# Fitting a minibinder to a MerR-type helix-turn-helix domain

A surface that mixes positive charges with aromatic and aliphatic side chains poses two chemical problems at once. A binder must cover the nonpolar groups, yet avoid stripping water from charges that it cannot pair. The site considered here, on an HTH merR-type domain-containing protein, is of this kind. All structures and binding outcomes below come from computation, not experiment.

Target sequence: MFKIGDFSMLSKVPVKTLRYYDQIDLLKPKQIDQDSGYRYYSAEQLLEVNRIFLYKELGFTLKQMAQLLREDISVEQIQGMFLLKESEIQQLIEREQQKLARIKERMHLIKREGCVEKEQEVIIKSVESKRIMSFQSNGSVDEIPSFFQMFHHLLLKHQQESISGPQVVLWRESFEKESEFEFEVGYSVKALRGTLPQGITIRTLPAEETMATLLFHSHSPSAQTACIDLATWIENNGYRVKEDQPGREIYYPLSENEEGRLIEIQIPIIDEIKS

Starting minibinder, 94 residues: MPRRGMSKEELRELMEEKAEEFLELAREFGGDIDEEEFRERVREFVDRYPDDIEGLIDSLLGYIGKNSPEIRLNDEFFQRVLDKLDEIEERYNR

Co-folded model of the target and the binder:
């Protein structure tokens, strides 16, 4: 017979844990001394501790262990509890395996990108469909600010108030002149009523599940090469540009008194490997 | 018997302090505990057994088992109780 302190050392169960196990009837002392009130444990009870340790290591809760250790528990009940635990652990393994697969996919994309940390990381994301109020024209990139100024001036006050997002430019290469592009300038909008100025229309930009994006500052040294850098990245990573859809540029305003703007280029792409 | 520099009065204060922390823990886990009855039990225990911290904790766990037995089978509550007992042991044996 061992006092609780000696039994704690032999079983490697802390004294305070043994007291708790007594309180919940999980492991009761063999004898309590009437004179001292001390708890005494037998060497045989080390086998009971081994069973508690096994169940705990398998991930059973205190409630489940109390149930498993009842003398009146049937073999069928024990088997049922083990089957439920197995199913629980299998589900946890599946979740962790899915997480690991996503990590490996991200690592693979980083390797294919060739560490574009120099300026901005190319990000593949989905974008939702968007209603825009826009007009279409031809011109040089340098004229885009003037077109937005003219656009805003033509709108009625309630039409200006319907603007719900940043400036958007949609572009395609023009073959008529080397320095001119077909482009469409506009804004995301809420529902509008009434007649729009001549040349201004409302249309929906389609949702795209796979959009290659690059974010940069308009005054960054890399700003002049951003479109080429993104296009090069797309080709080097086994994607192809979706030719029936224009590229998109989104102009985010910066804080007051900051020069320039934050620009996001978005190019809809197709995964050539998947096709 | 006090150890490592605690007086009987310091030990009594520790026992009452830890009993209050134990009450708050039990309520955090949804225990239906009459606070006046709980505190009276603590005072009666400490008056009768002024240096038996382990006995106090056993008495308080038994009281919780009578009034809110499902709390004691909660694994998080179990761990929190053990953590508090470790805190007591460190202060008592310092």
């Amino acid at each position: 017979m061992f006092k609780i302190g000696d039994f704690s050392m032999l079983s490697k169960v802390p004294v305070k844990t043994l007291r708790y196990y007594d309180q919940i009837d999980l492991l009761k002392p063999k004898q309590i001394d009437q004179d001292s009130g001390y708890r005494y444990y037998s060497a045989e009870q080390l086998l009971e501790v081994n069973r508690i340790f096994l169940y705990k290591e398998l991930g059973f809760t205190l409630k489940q262990m109390a149930q498993l250790l009842r003398e009146d528990i049937s073999v069928e009940q024990i088997q049922g509890m083990f089957l439920l635990k197995e199913s629980e652990i299998q589900q946890l393994i599946e979740r962790e395996q899915q997480k690991l697969a996503r990590i490996k996919e991200r690592m693979h994309l980083i390797k294919r990108e060739g560490c574009v940390e120099k300026e901005q990381e190319v990000i593949i994301k989905s974008v939702e469909s968007k209603r825009i109020m826009s007009f279409q024209s031809n011109g040089s990139v340098d004229e885009i600010p003037s077109f937005f100024q003219m656009f805003h001036h033509l709108l009625l006050k309630h039409q200006q108030e319907s603007i719900s997002g940043p400036q958007v430019v949609l572009w395609r290469e023009s073959f008529e002149k080397e320095s001119e592009f077909e482009f469409e300038v506009g804004y995301s909008v809420k529902a509008l009523r009434g007649t729009l100025p001549q040349g201004i229309t409302i249309r929906t930009l389609p949702a795209e599940e796979t959009m290659a994006t690059l974010l940069f500052h308009s005054h960054s040294p890399s700003a002049q090469t951003a479109c080429i850098d993104l296009a090069t990245w797309i080709e080097n990573n086994g994607y192809r540009v979706k030719e029936d859809q224009p590229g998109r540029e989104i102009y985010y305003p910066l804080s007051e008194n900051e020069e320039g703007r934050l620009i996001e280029i978005q190019i809809p792409i197709i995964d050539e490997i998947k096709s | 018997m006090p150890r490592r520099g605690m007086s009987k009065e310091e030990l009594r204060e520790l026992m009452e302090e830890k009993a209050e922390e134990f009450l708050e823990l039990a309520r955090e886990f949804g225990g239906d505990i009459d606070e006046e009855e709980f505190r009276e039990r603590v005072r009666e225990f400490v008056d009768r057994y002024p240096d038996d911290i382990e006995g106090l904790i056993d008495s308080l766990l038994g009281y919780i088992g009578k009034n809110s037995p499902e709390i004691r089978l909660n694994d998080e509550f179990f761990q929190r109780v053990l953590d508090k007992l470790d805190e007591i042991e460190e202060r008592y044996n310092r």

In the starting model, binder helix 3 pairs E54 with target R19 and D58 with target R19 and R39, while L61 lies against target Y20 and Q23. Helix 4 places R72 and L73 on target I24. Helix 5 sets F78 against target Y20 and L62 and gathers L82, L85, D86 and E89 around target K16. Each variant edits the binder and is compared with the parent sequence, the best design up to that point.

## L73R

L73R gives a large loss in predicted affinity. Binder L73 rests against target I24 and K63, whereas the variant cannot be placed reliably. Arginine probably disrupts that packing and brings a like charge close to the lysine.

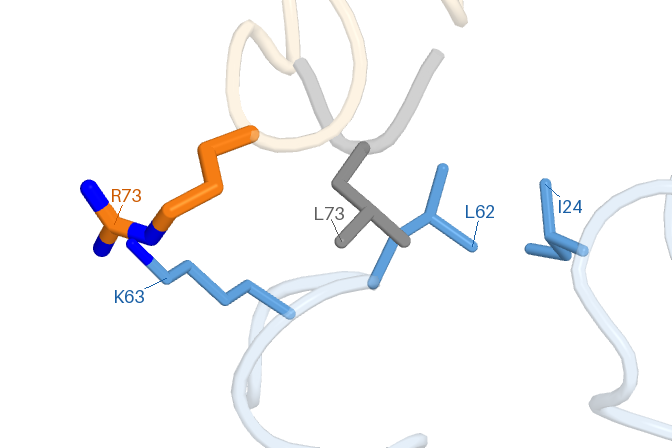
L73R is overlaid on the parent pose near target I24, L62 and K63, with the old side chain gray, the new one orange and target residues blue. In every panel, a dashed line is a polar contact in that particular model; the description keeps to bonds found in a majority of the models.

## R72I

R72I is expected to improve binding. Isoleucine gives up the arginine's hydrogen bonds to target Q23 but keeps the backbone hydrogen bond to target Y20 and the contact with I24. A nonpolar side chain plausibly suits these neighbours better. The edit is carried forward.

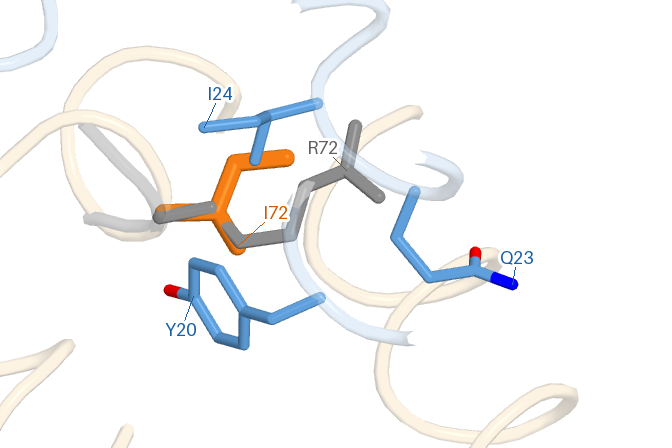
R72I is shown with target Y20, Q23 and I24.

## E54Q and G62D

Relative to the parent sequence, E54Q with G62D makes the modelled interaction weaker. Binder Q54 still touches target R19 but cannot form the salt bridge, and D62 only grazes target Q23, where glycine makes a backbone hydrogen bond. Either loss could be responsible, and neither edit is kept.

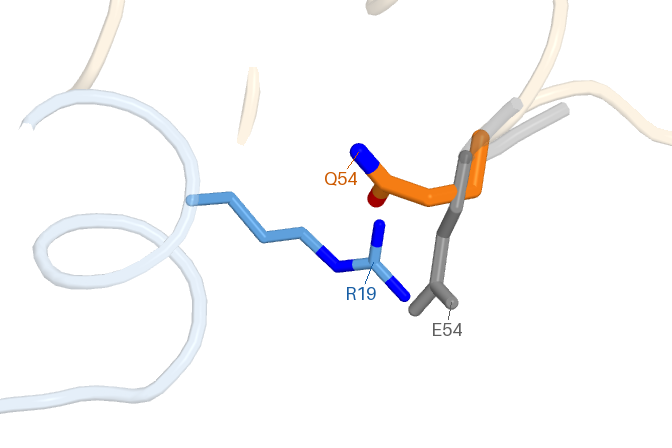
E54Q is shown beside target R19.

## G62S

According to the structural model, G62S leaves binding about the same. The backbone hydrogen bond to target Q23 gives way to a marginal contact, which suggests that this bond contributes little. The parent sequence stands.

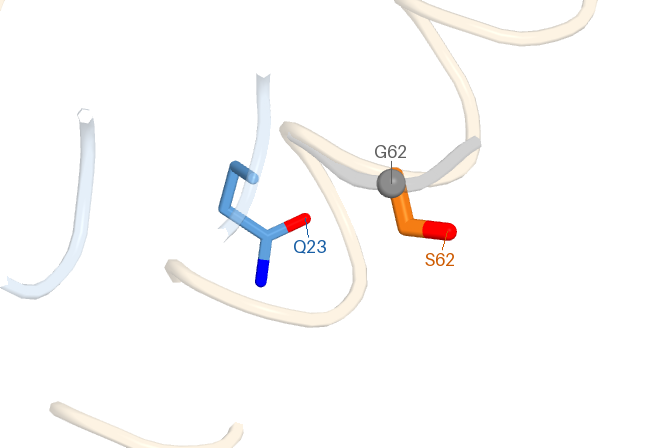
G62S is shown beside target Q23.

## E54D and I72F

E54D with I72F brings a loss in predicted affinity. The shorter binder D54 scarcely reaches target R19. Binder F72 keeps the backbone bond to target Y20 and lies against Q23 and I24. Elsewhere, binder L61 leaves target Y20 and binder D86 gains packing against target K16. The missing salt bridge is a plausible cause, but the bulky ring may contribute.

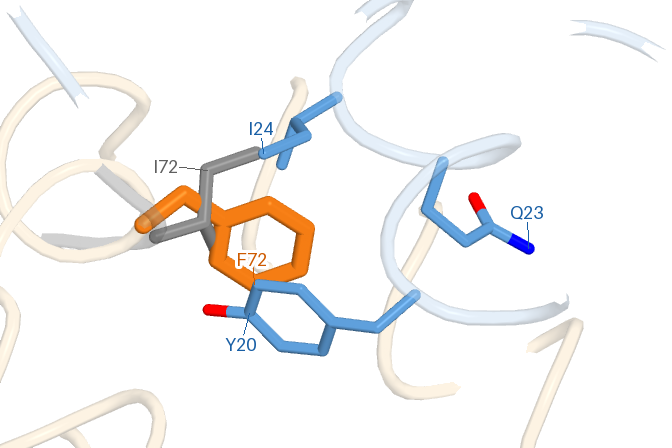
I72F is shown with target Y20, Q23 and I24.

## F78L and V81L

F78L with V81L is expected to weaken binding greatly. Both original side chains contact target Y20, with binder F78 also meeting target L62, and no dependable complex emerges for the variant. Since both replacements are nonpolar, shape or aromatic character appears to matter at one or both positions.

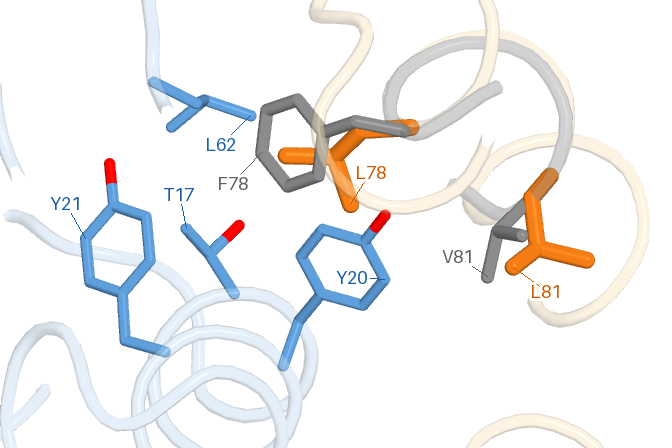
F78L and V81L are shown with target T17, Y20, Y21 and L62.

## E54K, I72L and L73K

Compared with the parent sequence, E54K, I72L and L73K make the predicted interaction far weaker. The binding geometry becomes uncertain, so only the old contacts offer clues. One lysine replaces an acidic partner of target R19, and the other replaces the leucine beside target I24 and K63. Repulsion is likely, and the effect of I72L cannot be separated from it.

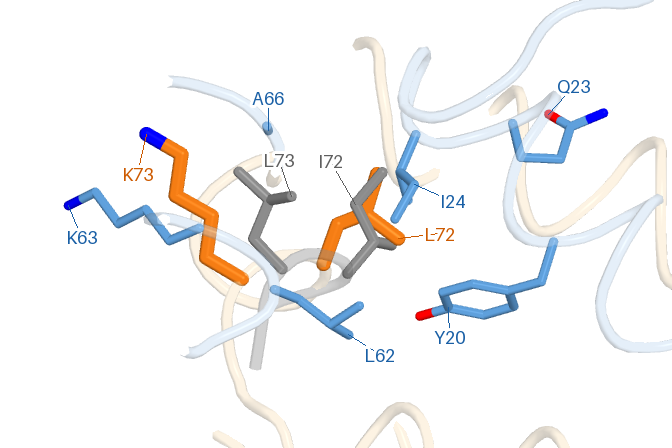
I72L and L73K are overlaid on the parent pose with target Y20, Q23, I24, L62, K63 and A66.

## E54D, D58E and V81L

In the model, E54D, D58E and V81L together decrease binding. Both acids retain their salt bridges, binder E58 touches target Q23, and binder E89 gains a bridge to target K16 relative to its parent. However, binder L81 hardly meets target Y20, binder L82 leaves target K16, and binder G62 loses its bond to target Q23. Poorer packing may outweigh the preserved charge pairing.

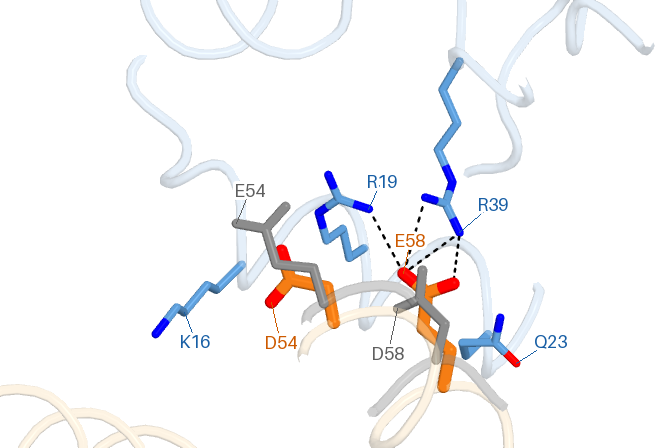
D58E and E54D are shown with target K16, R19, Q23 and R39.

## I72D

I72D produces a large drop in predicted affinity. Isoleucine lies against target I24 and bonds through its backbone to target Y20, while the aspartate variant has no well-defined placement. The likely cost is pressing a carboxylate against a nonpolar surface. The parent sequence still carries only R72I.

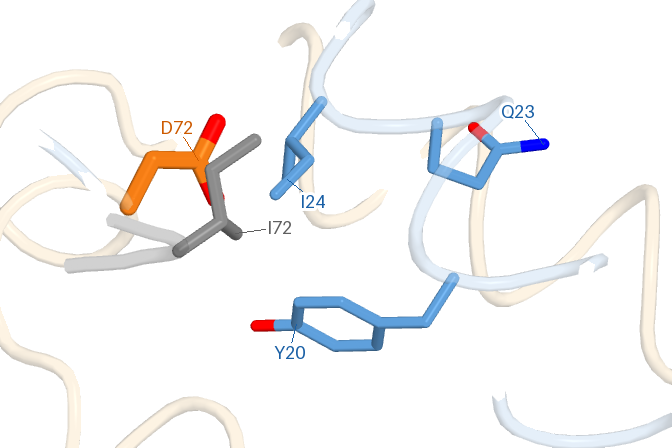
I72D is overlaid on the parent pose with target Y20, Q23 and I24.

## E70D and I72M

E70D with I72M is expected to strengthen binding. Binder M72 preserves the backbone bond and the contact with target I24 and adds packing against target Y20, although binder L61 loses that tyrosine. Binder E70, paired with target K63 in the starting design, has no persistent contact in the parent sequence, and D70 makes none either. The flexible methionine is thus the likelier contributor, though it is not tested alone. Both edits are carried forward.

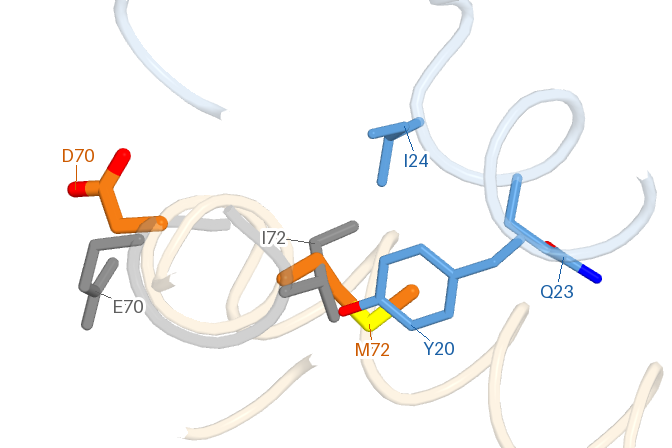
I72M and E70D are shown with target Y20, Q23 and I24.

## L73I and F78R

Relative to the parent sequence, L73I with F78R makes the computed interaction much weaker. Binder L73 normally meets target I24 and K63, and binder F78 meets target Y20 and L62, but the variant yields no trustworthy arrangement. A charge in place of the ring is probably costly, and the altered branching of I73 may add to the damage.

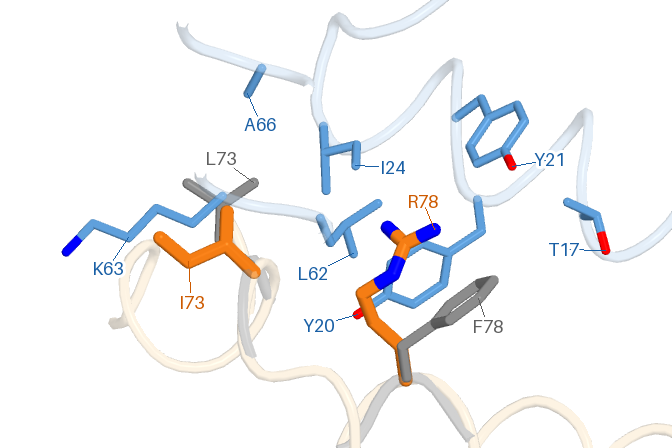
F78R and L73I are overlaid on the parent pose with target T17, Y20, Y21, I24, L62, K63 and A66.

## I71F, M72D and F78H

According to the model, I71F, M72D and F78H sharply decrease binding. The binder shifts: its F71 settles against target Y20, its D72 moves to target K56 and L62, and its H78 hydrogen-bonds to target T17. Binder I57 and L61 gain packing, but L73 leaves target I24 and K63, and D58 loses its bridge to target R39. Polar replacements seem to dislodge the nonpolar core, and the new contacts do not compensate.

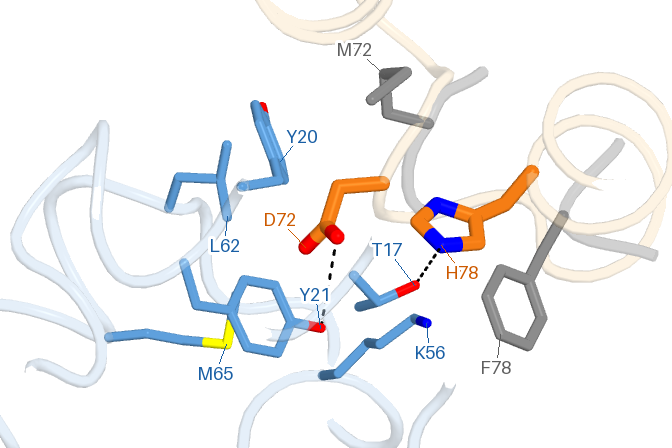
M72D and F78H are shown with target T17, Y20, Y21, K56, L62 and M65, with the old binder overlaid on the new pose.

## R27E, S59E and G62S

R27E, S59E and G62S give a gain in predicted affinity. Binder positions 27 and 59 hold no lasting target contact before or after, and S62 again only brushes target Q23, to which binder D58 also loses a backbone bond. Meanwhile, binder L61 gains packing against target R19 and Y20, and binder F78 against target T17. Contacts at the edited positions do not explain the gain, although a more negative binder may suit this basic site. All three edits are carried forward.

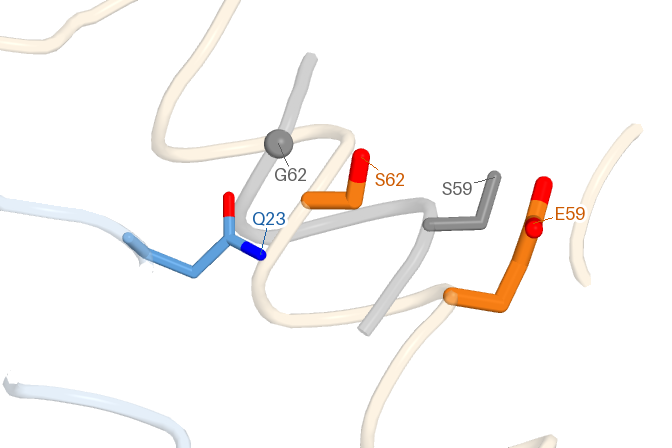
G62S and S59E are shown with target Q23.

## D58W, L61D and E89D

D58W, L61D and E89D are expected to weaken binding severely. No reliable complex is obtained. Tryptophan removes the acid bridging target R19 and R39, binder D61 replaces the leucine covering target R19 and Y20, and binder D89 shortens a partner of target K16. Any of these could contribute.

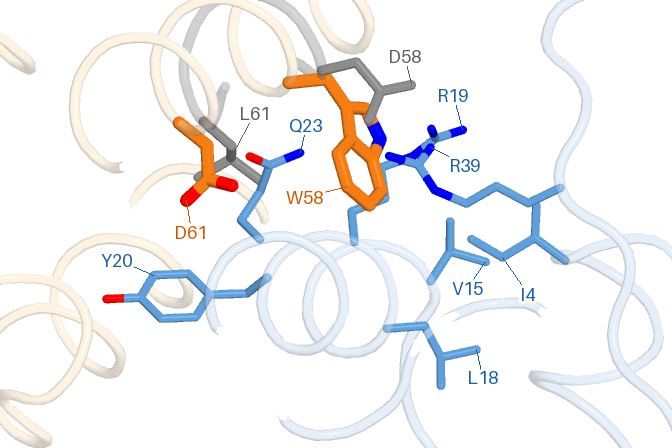
D58W and L61D are overlaid on the parent pose with target I4, V15, L18, R19, Y20, Q23 and R39.

## M72D and L73A

Against the parent sequence, M72D with L73A makes the predicted interaction far weaker. The binder shifts, and both positions abandon target I24 and their other partners for a faint contact with target T61. Binder D75 trades packing on target T61 for a salt bridge to target K56, while binder D58 loses target R39 and binder L61 loses target R19. The two original side chains probably help hold the binder in register.

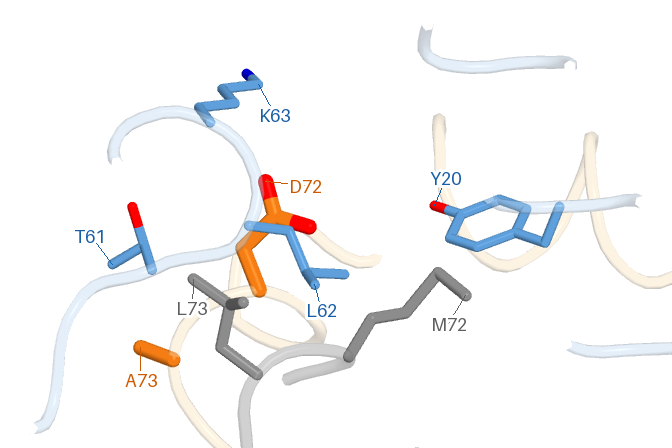
M72D and L73A are shown with target Y20, T61, L62 and K63, with the old binder overlaid on the new pose.

## The resulting design

The best design carries R27E, S59E, G62S, E70D and R72M, the last reached by way of isoleucine. It is predicted to bind far better than the starting design, and its interface is modelled with confidence.

Final sequence: MPRRGMSKEELRELMEEKAEEFLELAEEFGGDIDEEEFRERVREFVDRYPDDIEGLIDELLSYIGKNSPDIMLNDEFFQRVLDKLDEIEERYNR

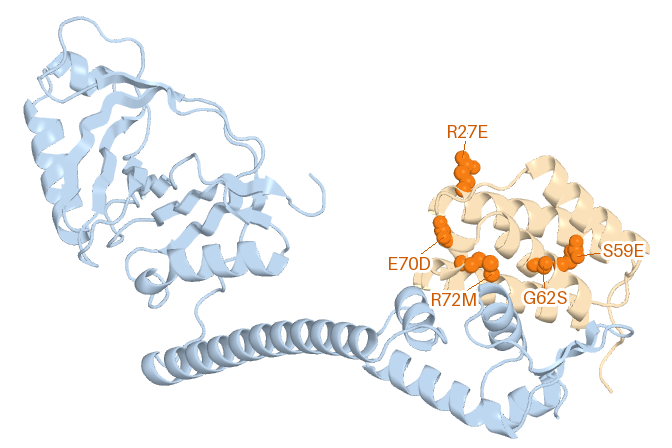
The final complex is shown with the target pale blue, the binder pale orange and side chains that differ from the start as orange spheres.

## What the target asks of a binder

The predictions favor a fitted nonpolar core over target Y20, I24 and L62. Single edits give the clearest evidence: isoleucine outperforms arginine and aspartate at binder position 72, and leucine far outperforms arginine at 73. Methionine at 72 does better still when accompanied by E70D. Binder L61, F78 and V81 complete the core and appear worth preserving, although their replacements occur only in combinations. Binder D75, L82 and L85 also contact the target but remain untested.

Around that core, the predictions favor acids facing the target's bases: binder E54 and D58 at target R19, D58 also at target R39, and binder D86 and E89 at target K16. Added negative charge outside the direct contacts may help, whereas hydrogen bonds to target Q23 appear dispensable. The models argue against removing the acidic partners, assuming that nonpolar side chains are interchangeable and, above all, placing charged side chains in the nonpolar core.